Designing a minibinder for the Obg domain

How can a small protein hold on to a surface where exposed strand backbone and oily side chains lie among charged lysines? That is the problem posed by this site on the Obg domain of the GTPase Obg, from Buchnera aphidicola subsp. Baizongia pistaciae. Nothing here is measured in a lab: every structure and every effect is computed.

Target sequence: MKFLDKAIIHVIAGNGGHGRTSFRREKYIPKGGPDGGDGGNGGNVWLQTVTNLNTLIDFKFTKIFKAQDGQQGFNKKKTGKKGSDIVIQIPIGTKIIDHNTNEIIEDMIQDKQLVLVAKGGWHGLGNTRFKSSTNRIPIKHTKGTQGEFRILRLELILI

Starting binder, 70 residues: SQEAIARVLGEPGNEDARRRLVDEMVRVQREQGGKDDYVVITAETLRAARARLDPSTPAYQLAERLLEVL

Folding the sequences together gives this model.
Amino acid sequence: MKFLDKAIIHVIAGNGGHGRTSFRREKYIPKGGPDGGDGGNGGNVWLQTVTNLNTLIDFKFTKIFKAQDGQQGFNKKKTGKKGSDIVIQIPIGTKIIDHNTNEIIEDMIQDKQLVLVAKGGWHGLGNTRFKSSTNRIPIKHTKGTQGEFRILRLELILI
Amino acid sequence: SQEAIARVLGEPGNEDARRRLVDEMVRVQREQGGKDDYVVITAETLRAARARLDPSTPAYQLAERLLEVL
């Protein structure tokens, strides 16, 4: 006799960090040249099979997994820190399904199989990137993009 | 139910509100010494995050809708 173990989880990849608009402080100059750095990319969300799990009991209650956002860029052209990824451990034999579309993303049949399920957002650009011969003191920066959100249904057949 | 929660969180147009609400839930949990890679959706976690949100915002309203379907 087979039993079906099911769970619904929510995964949210990290946003990309924004770029920064900033300028060097220089003696006797109201604004120095641009020195705003880029943001960091957002963290990804992965699922990974492990041998020491045999049920989806850890997901009995609804969990939202959130990877870390990338940090905003800093002055002095410093790039913002990239957001950390998260890895969610699941049993071998787990089927990953997009809950909204019912499409199978992956059937996780191998040990230590790693699947990307939510992509982190791209970083924004600091104002340093927009310096040109005709715009030597740019005030523009760009925003980071949102990380992906997914609702995943996990299905595991228990024998 | 997990299905009802998924329905509310997955509604089109909730992207920014969902992000904001989850960020508040993570902040609450981190301040209490807990993990910051996931939150469990319970009445307690939702009420704690809601208390930190402006009542006029979509994130606050999303928390209220989730409390109704738990």

The binder meets the target with two helices and a short strand flanked by loops. Each variant is compared with the baseline, the best design so far. Swaps always refer to the binder, and their contact partners belong to the target.

Problem: Loop residue D37 pairs its backbone with target K66 and touches I86, while strand residue V39 pairs with and packs against I64. What do D37N and V39F do?

Solution: The variant ranks lower. Both positions keep their contacts, but binder R19 and D23 lose salt bridges to target D69 and K66. The bulkier phenylalanine may shift the neighboring helix.

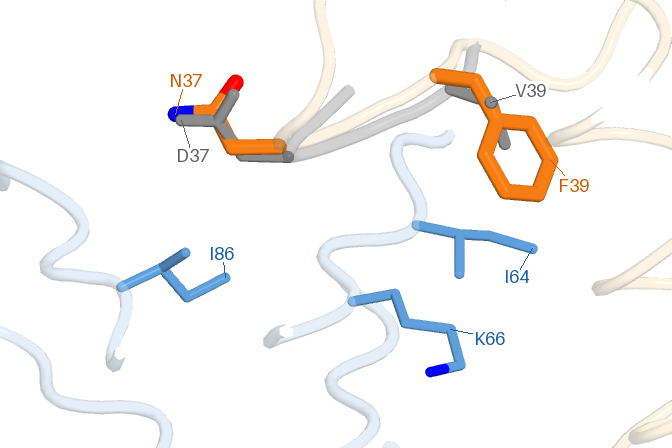
D37N and V39F beside target I64, K66 and I86, with old side chains gray, new ones orange and target residues blue. Only one of the repeated predictions is pictured each time, with dashes for its possible hydrogen bonds; the description keeps to bonds found in a majority of the models.

Problem: In the first helix, Q2 hydrogen-bonds to the backbone of target I8, F59 and K60, and both Q2 and E3 touch I8. How do Q2F and E3F fare?

Solution: Predicted binding is sharply reduced, with no reliable placement. A phenyl ring cannot make glutamine's hydrogen bonds, which may explain part of the loss.

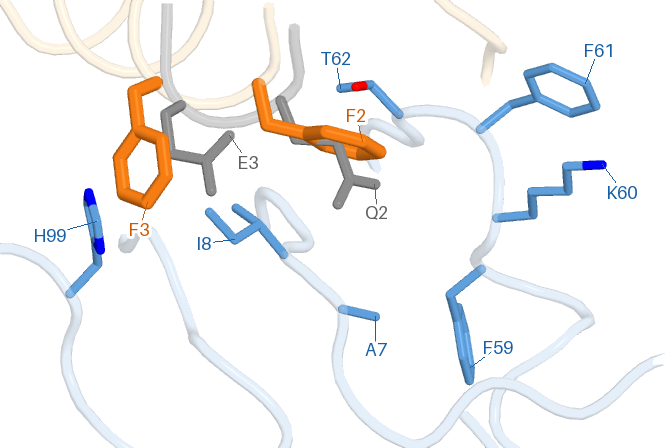
Q2F and E3F near target I8, F59 and K60.

Problem: I5, in the first helix, rests on target T62, and V39 lies against I64. What follows from I5A and V39A?

Solution: The predicted effect is strongly negative, and the pose becomes uncertain. Two methyl groups probably leave too little hydrophobic surface against the target strand.

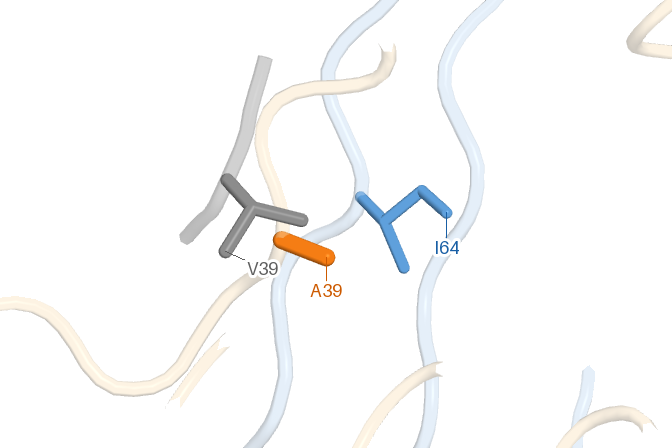
V39A beside target I64, with the variant laid onto the baseline pose.

Problem: R19, in the second helix, hydrogen-bonds to target A13 and N15, forms a salt bridge with D69 and lies near the like-charged K66. Strand residue Y38 covers K63 and F65. What about R19I with Y38L?

Solution: This pair ranks worse. L38 keeps both partners, but I19 only grazes target Q146, and binder V22, D23 and V39 lose contacts with target K66 or I64. Either swap could have loosened the fit.

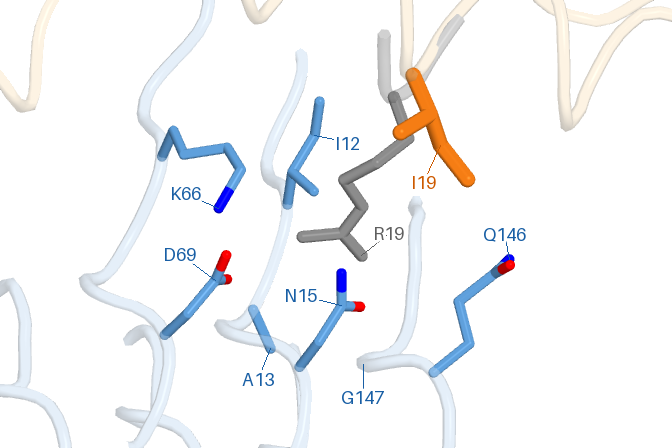
R19I near target A13, N15, D69 and Q146.

Problem: In the second helix, V22 nestles against target I12, I64 and K66, while M25 brushes I64. How does the binder take V22Q and M25R?

Solution: They are predicted to be very harmful, leaving no dependable pose. Polar groups are probably costly to bury against isoleucines.

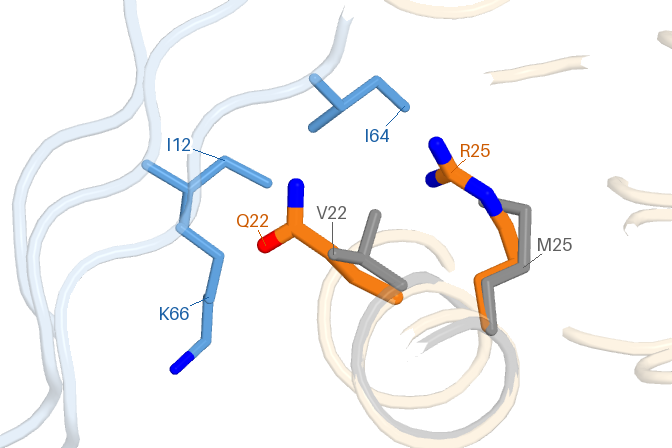
V22Q and M25R near target I12, I64 and K66, with the variant laid onto the baseline pose.

Problem: R19 has its polar network around target N15 and D69, and D37 pairs with K66. What happens with R19G and D37E?

Solution: Predicted binding is essentially unchanged, and the baseline stays. E37 keeps the old contacts, G19 makes no lasting ones, and binder D23 loses its salt bridge. The arginine's network therefore seems dispensable, unless E37 compensates.

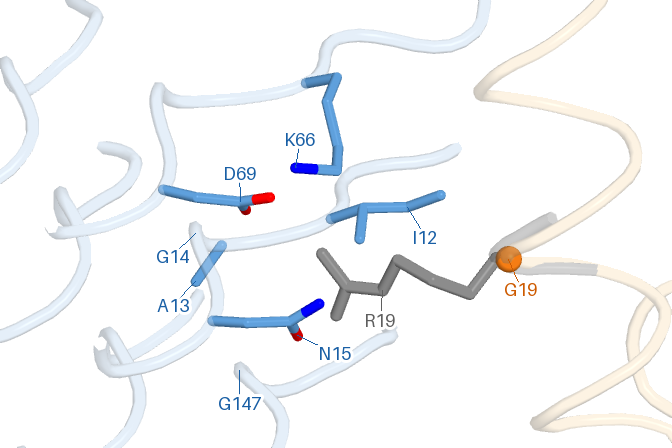
R19G near target A13, N15, K66 and D69.

Problem: Along the first helix, I5 touches target T62 and L9 touches H10. Where do I5F and L9Y rank?

Solution: They rank lower. F5 adds target H10, Y9 adds I64 and F149, and binder A6 reaches I8. However, V39 stops packing on target I64 and the R19 and D23 salt bridges disappear, so the rings may gain their contacts by displacing others.

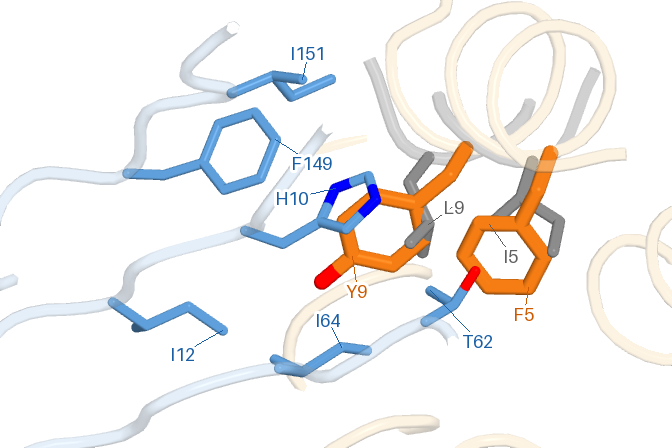
I5F and L9Y among target H10, T62, I64 and F149.

Problem: A6, in the first helix, sits against target I151, and R19 reaches N15 and D69. What is the effect of A6V and R19M?

Solution: The variant ranks far worse and cannot be placed with confidence. Since an earlier variant tolerates glycine at 19, suspicion falls on valine, whose branch may crowd position 6 and is less suited to a helix.

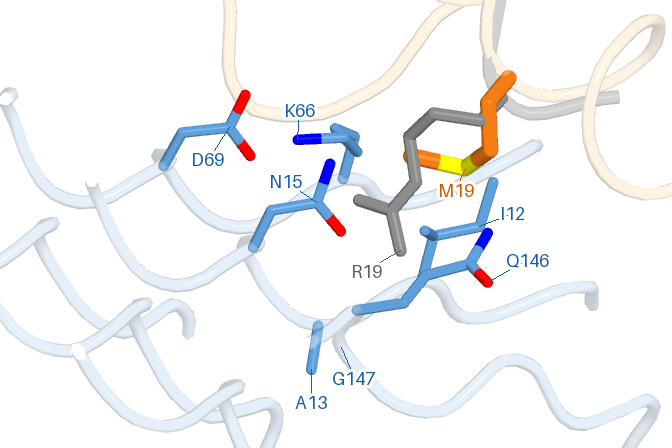
R19M near target A13, N15, K66 and D69.

Problem: A6 touches target I151, while D16, in the second helix, hydrogen-bonds to Q146. What do A6I and D16E bring?

Solution: Predicted binding is reduced. I6 adds target I8, but E16 hardly reaches Q146. Binder Q2 loses its bonds to target I8 and F59, and I5 leaves T62, suggesting that bulk at 6 pushes the first helix out of place.

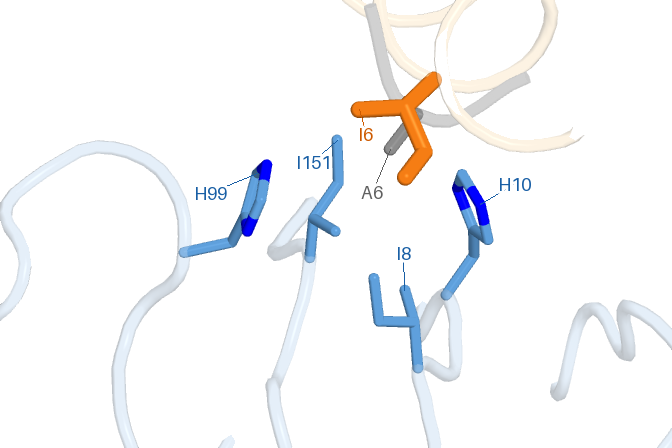
A6I among target I8, H10, H99 and I151.

Problem: A6 faces target I151, and V22 faces I12, I64 and K66. How do A6M and V22F compare with the baseline?

Solution: They rank much lower, and the binder adopts a different pose, with M6 on target M1, N54 and L158 and F22 on F3. The original site may lack room for one or both.

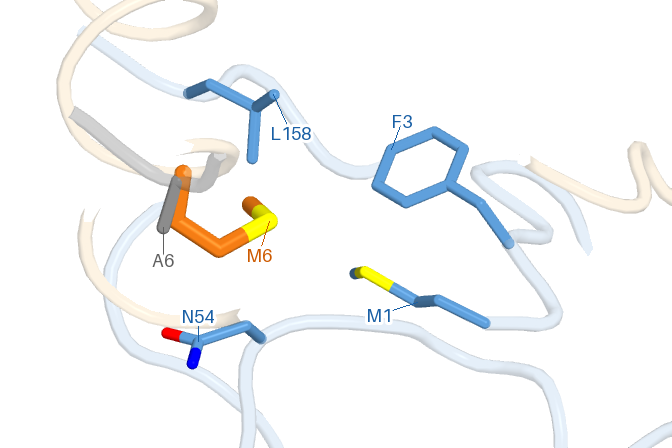
A6M near target M1, F3, N54 and L158, with the old binder laid onto the new pose.

Problem: R18, in the second helix, leans on target F149, and D37 contacts K66 and I86. What comes of R18F and D37G?

Solution: Predicted binding is improved, and this variant becomes the baseline. F18 touches target I12, I64 and F149, while G37 keeps its backbone bond but loses I86. Binder E15 gains target F149, A6 moves from I151 to I8, and R19 turns from N15 to Q146. An aromatic ring joining three hydrophobic residues is the likely benefit, though the swaps are not tested separately.

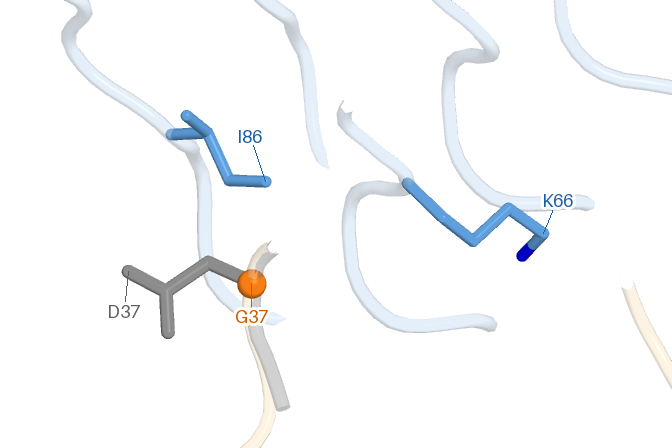
D37G beside target K66 and I86.

Problem: V26, in the second helix, has no persistent partner, and G37 holds target K66 through its backbone alone. What do V26I and G37D do?

Solution: The predicted effect is positive, and both swaps join F18 in the new baseline. I26 reaches target K66, and the restored D37 regains I86. The gain may come from covering the lysine's hydrocarbon stem, from the recovered contact, or from both.

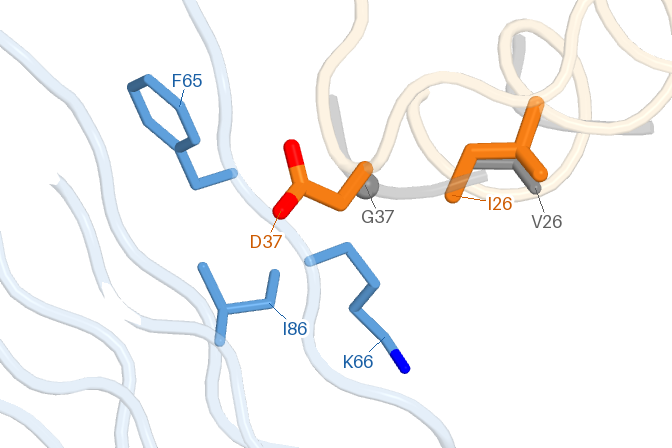
V26I and G37D near target F65, K66 and I86.

Problem: D23, in the second helix, now only skims target K66. Loop residue I41 pairs with the T62 backbone and packs against T62 and I64. How do D23R and I41T fare?

Solution: The pair is predicted to be harmful. R23 finds no stable partner, and T41 adds a hydrogen bond to target T62 but loses I64, which binder M25 now touches. The extra bond may not repay the lost hydrophobic packing, and arginine near K66 may add repulsion.

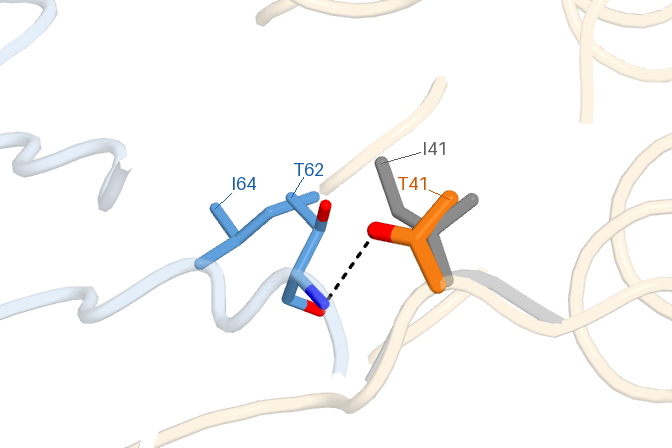
I41T beside target T62 and I64.

Problem: E15, in the second helix, rests on target F149, and V39 pairs with I64. What follows from E15P and V39I?

Solution: The variant ranks far lower, with no trustworthy pose. Proline could distort the helix, and isoleucine could crowd the paired strands, but their shares are unknown.

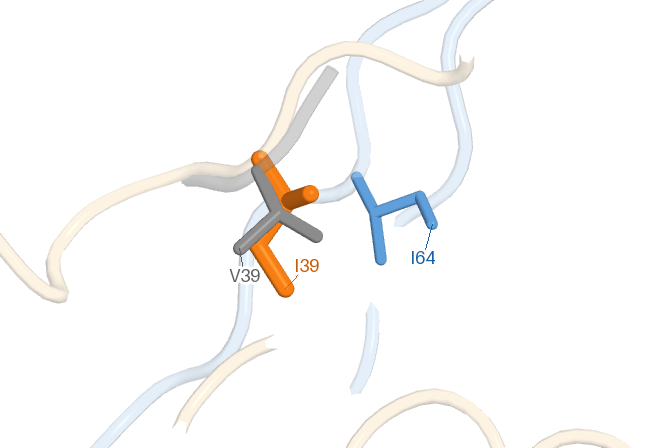
V39I beside target I64.

Problem: V22 packs against target I12 and I64, and Y38 lies over K63 and F65. What about V22R with Y38A?

Solution: Predicted binding is greatly reduced, and no clear pose emerges. Arginine likely brings charge into an oily patch, while alanine removes the tyrosine's broad cover.

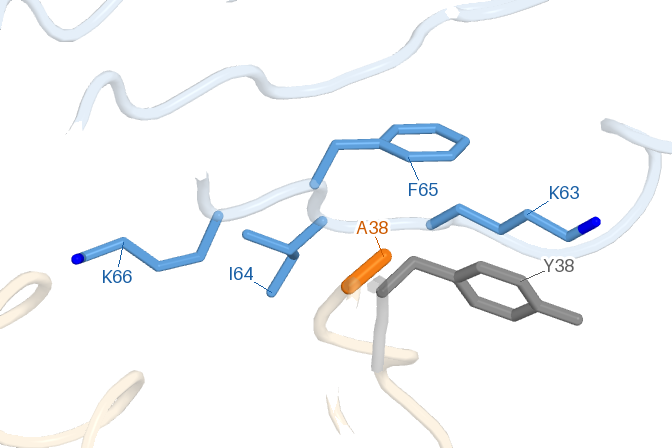
Y38A near target K63 and F65, with the variant laid onto the baseline pose.

Problem: Q2 bonds to the backbone of target I8, F59 and K60, while R19 now touches Q146 and bonds to the G147 backbone. What is the effect of Q2E and R19E?

Solution: It is predicted to be strongly negative, with the placement left in doubt. Charged glutamate cannot donate hydrogen bonds to backbone carbonyls, which could matter at either position.

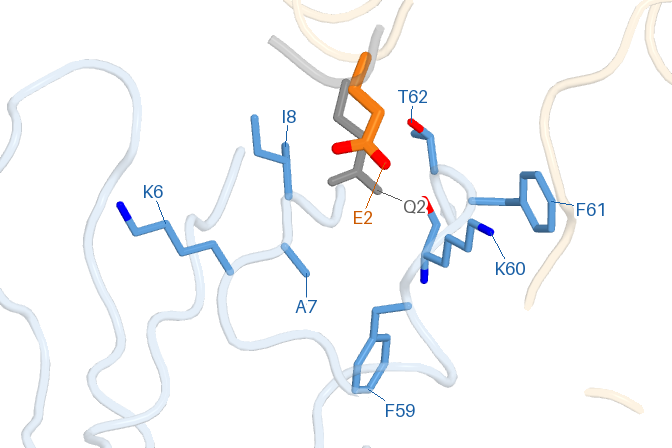
Q2E near target I8, F59 and K60.

Problem: R19 contacts target Q146 and G147, and strand residue V40 lightly touches F61, T62 and K63. Where do R19Q and V40D rank?

Solution: They rank much worse, without a convincing pose. The slight contacts of V40 do not explain this. Aspartate is a poor strand former and may disturb the pairing, though R19Q could contribute.

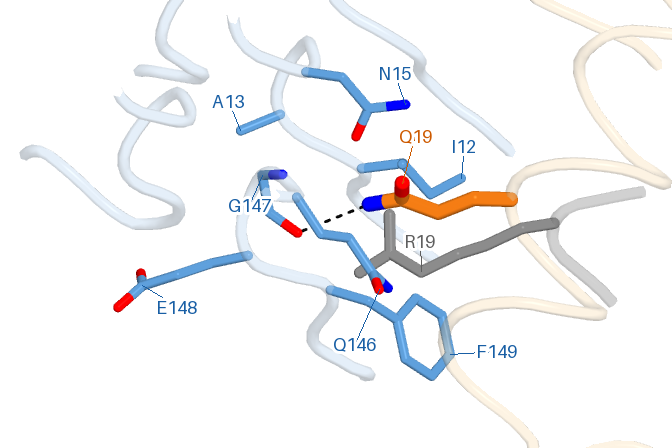
R19Q near target Q146, G147 and F149.

The best design differs from the start only by R18F and V26I. It ranks far higher than the start, and its predicted interface is confident.

Final binder: SQEAIARVLGEPGNEDAFRRLVDEMIRVQREQGGKDDYVVITAETLRAARARLDPSTPAYQLAERLLEVL

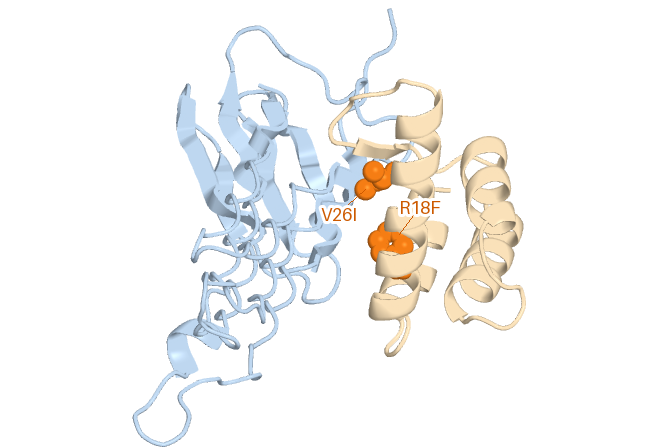
The final complex, with the target pale blue, the binder pale orange and the side chains at 18 and 26 as orange spheres.

The predictions favor a binder that pairs its backbone at 37, 39 and 41 with target K66, I64 and T62, then covers the adjoining hydrophobic patch. They favor phenylalanine at 18 against target I12, I64 and F149, valine at 22 and 39, isoleucine at 5, 26 and 41, and tyrosine at 38 over target K63 and F65. In the first helix, they prefer glutamine at 2 for bonding to the target backbone, a small alanine at 6 and leucine at 9.

They disfavor extra bulk at 5, 6, 9, 22 and 39, trimming 5 and 39 to alanine, polar groups at 22, 40 and 41, and proline at 15. The starting salt bridges appear optional. Because every variant carries two swaps, these preferences for single positions remain inferences.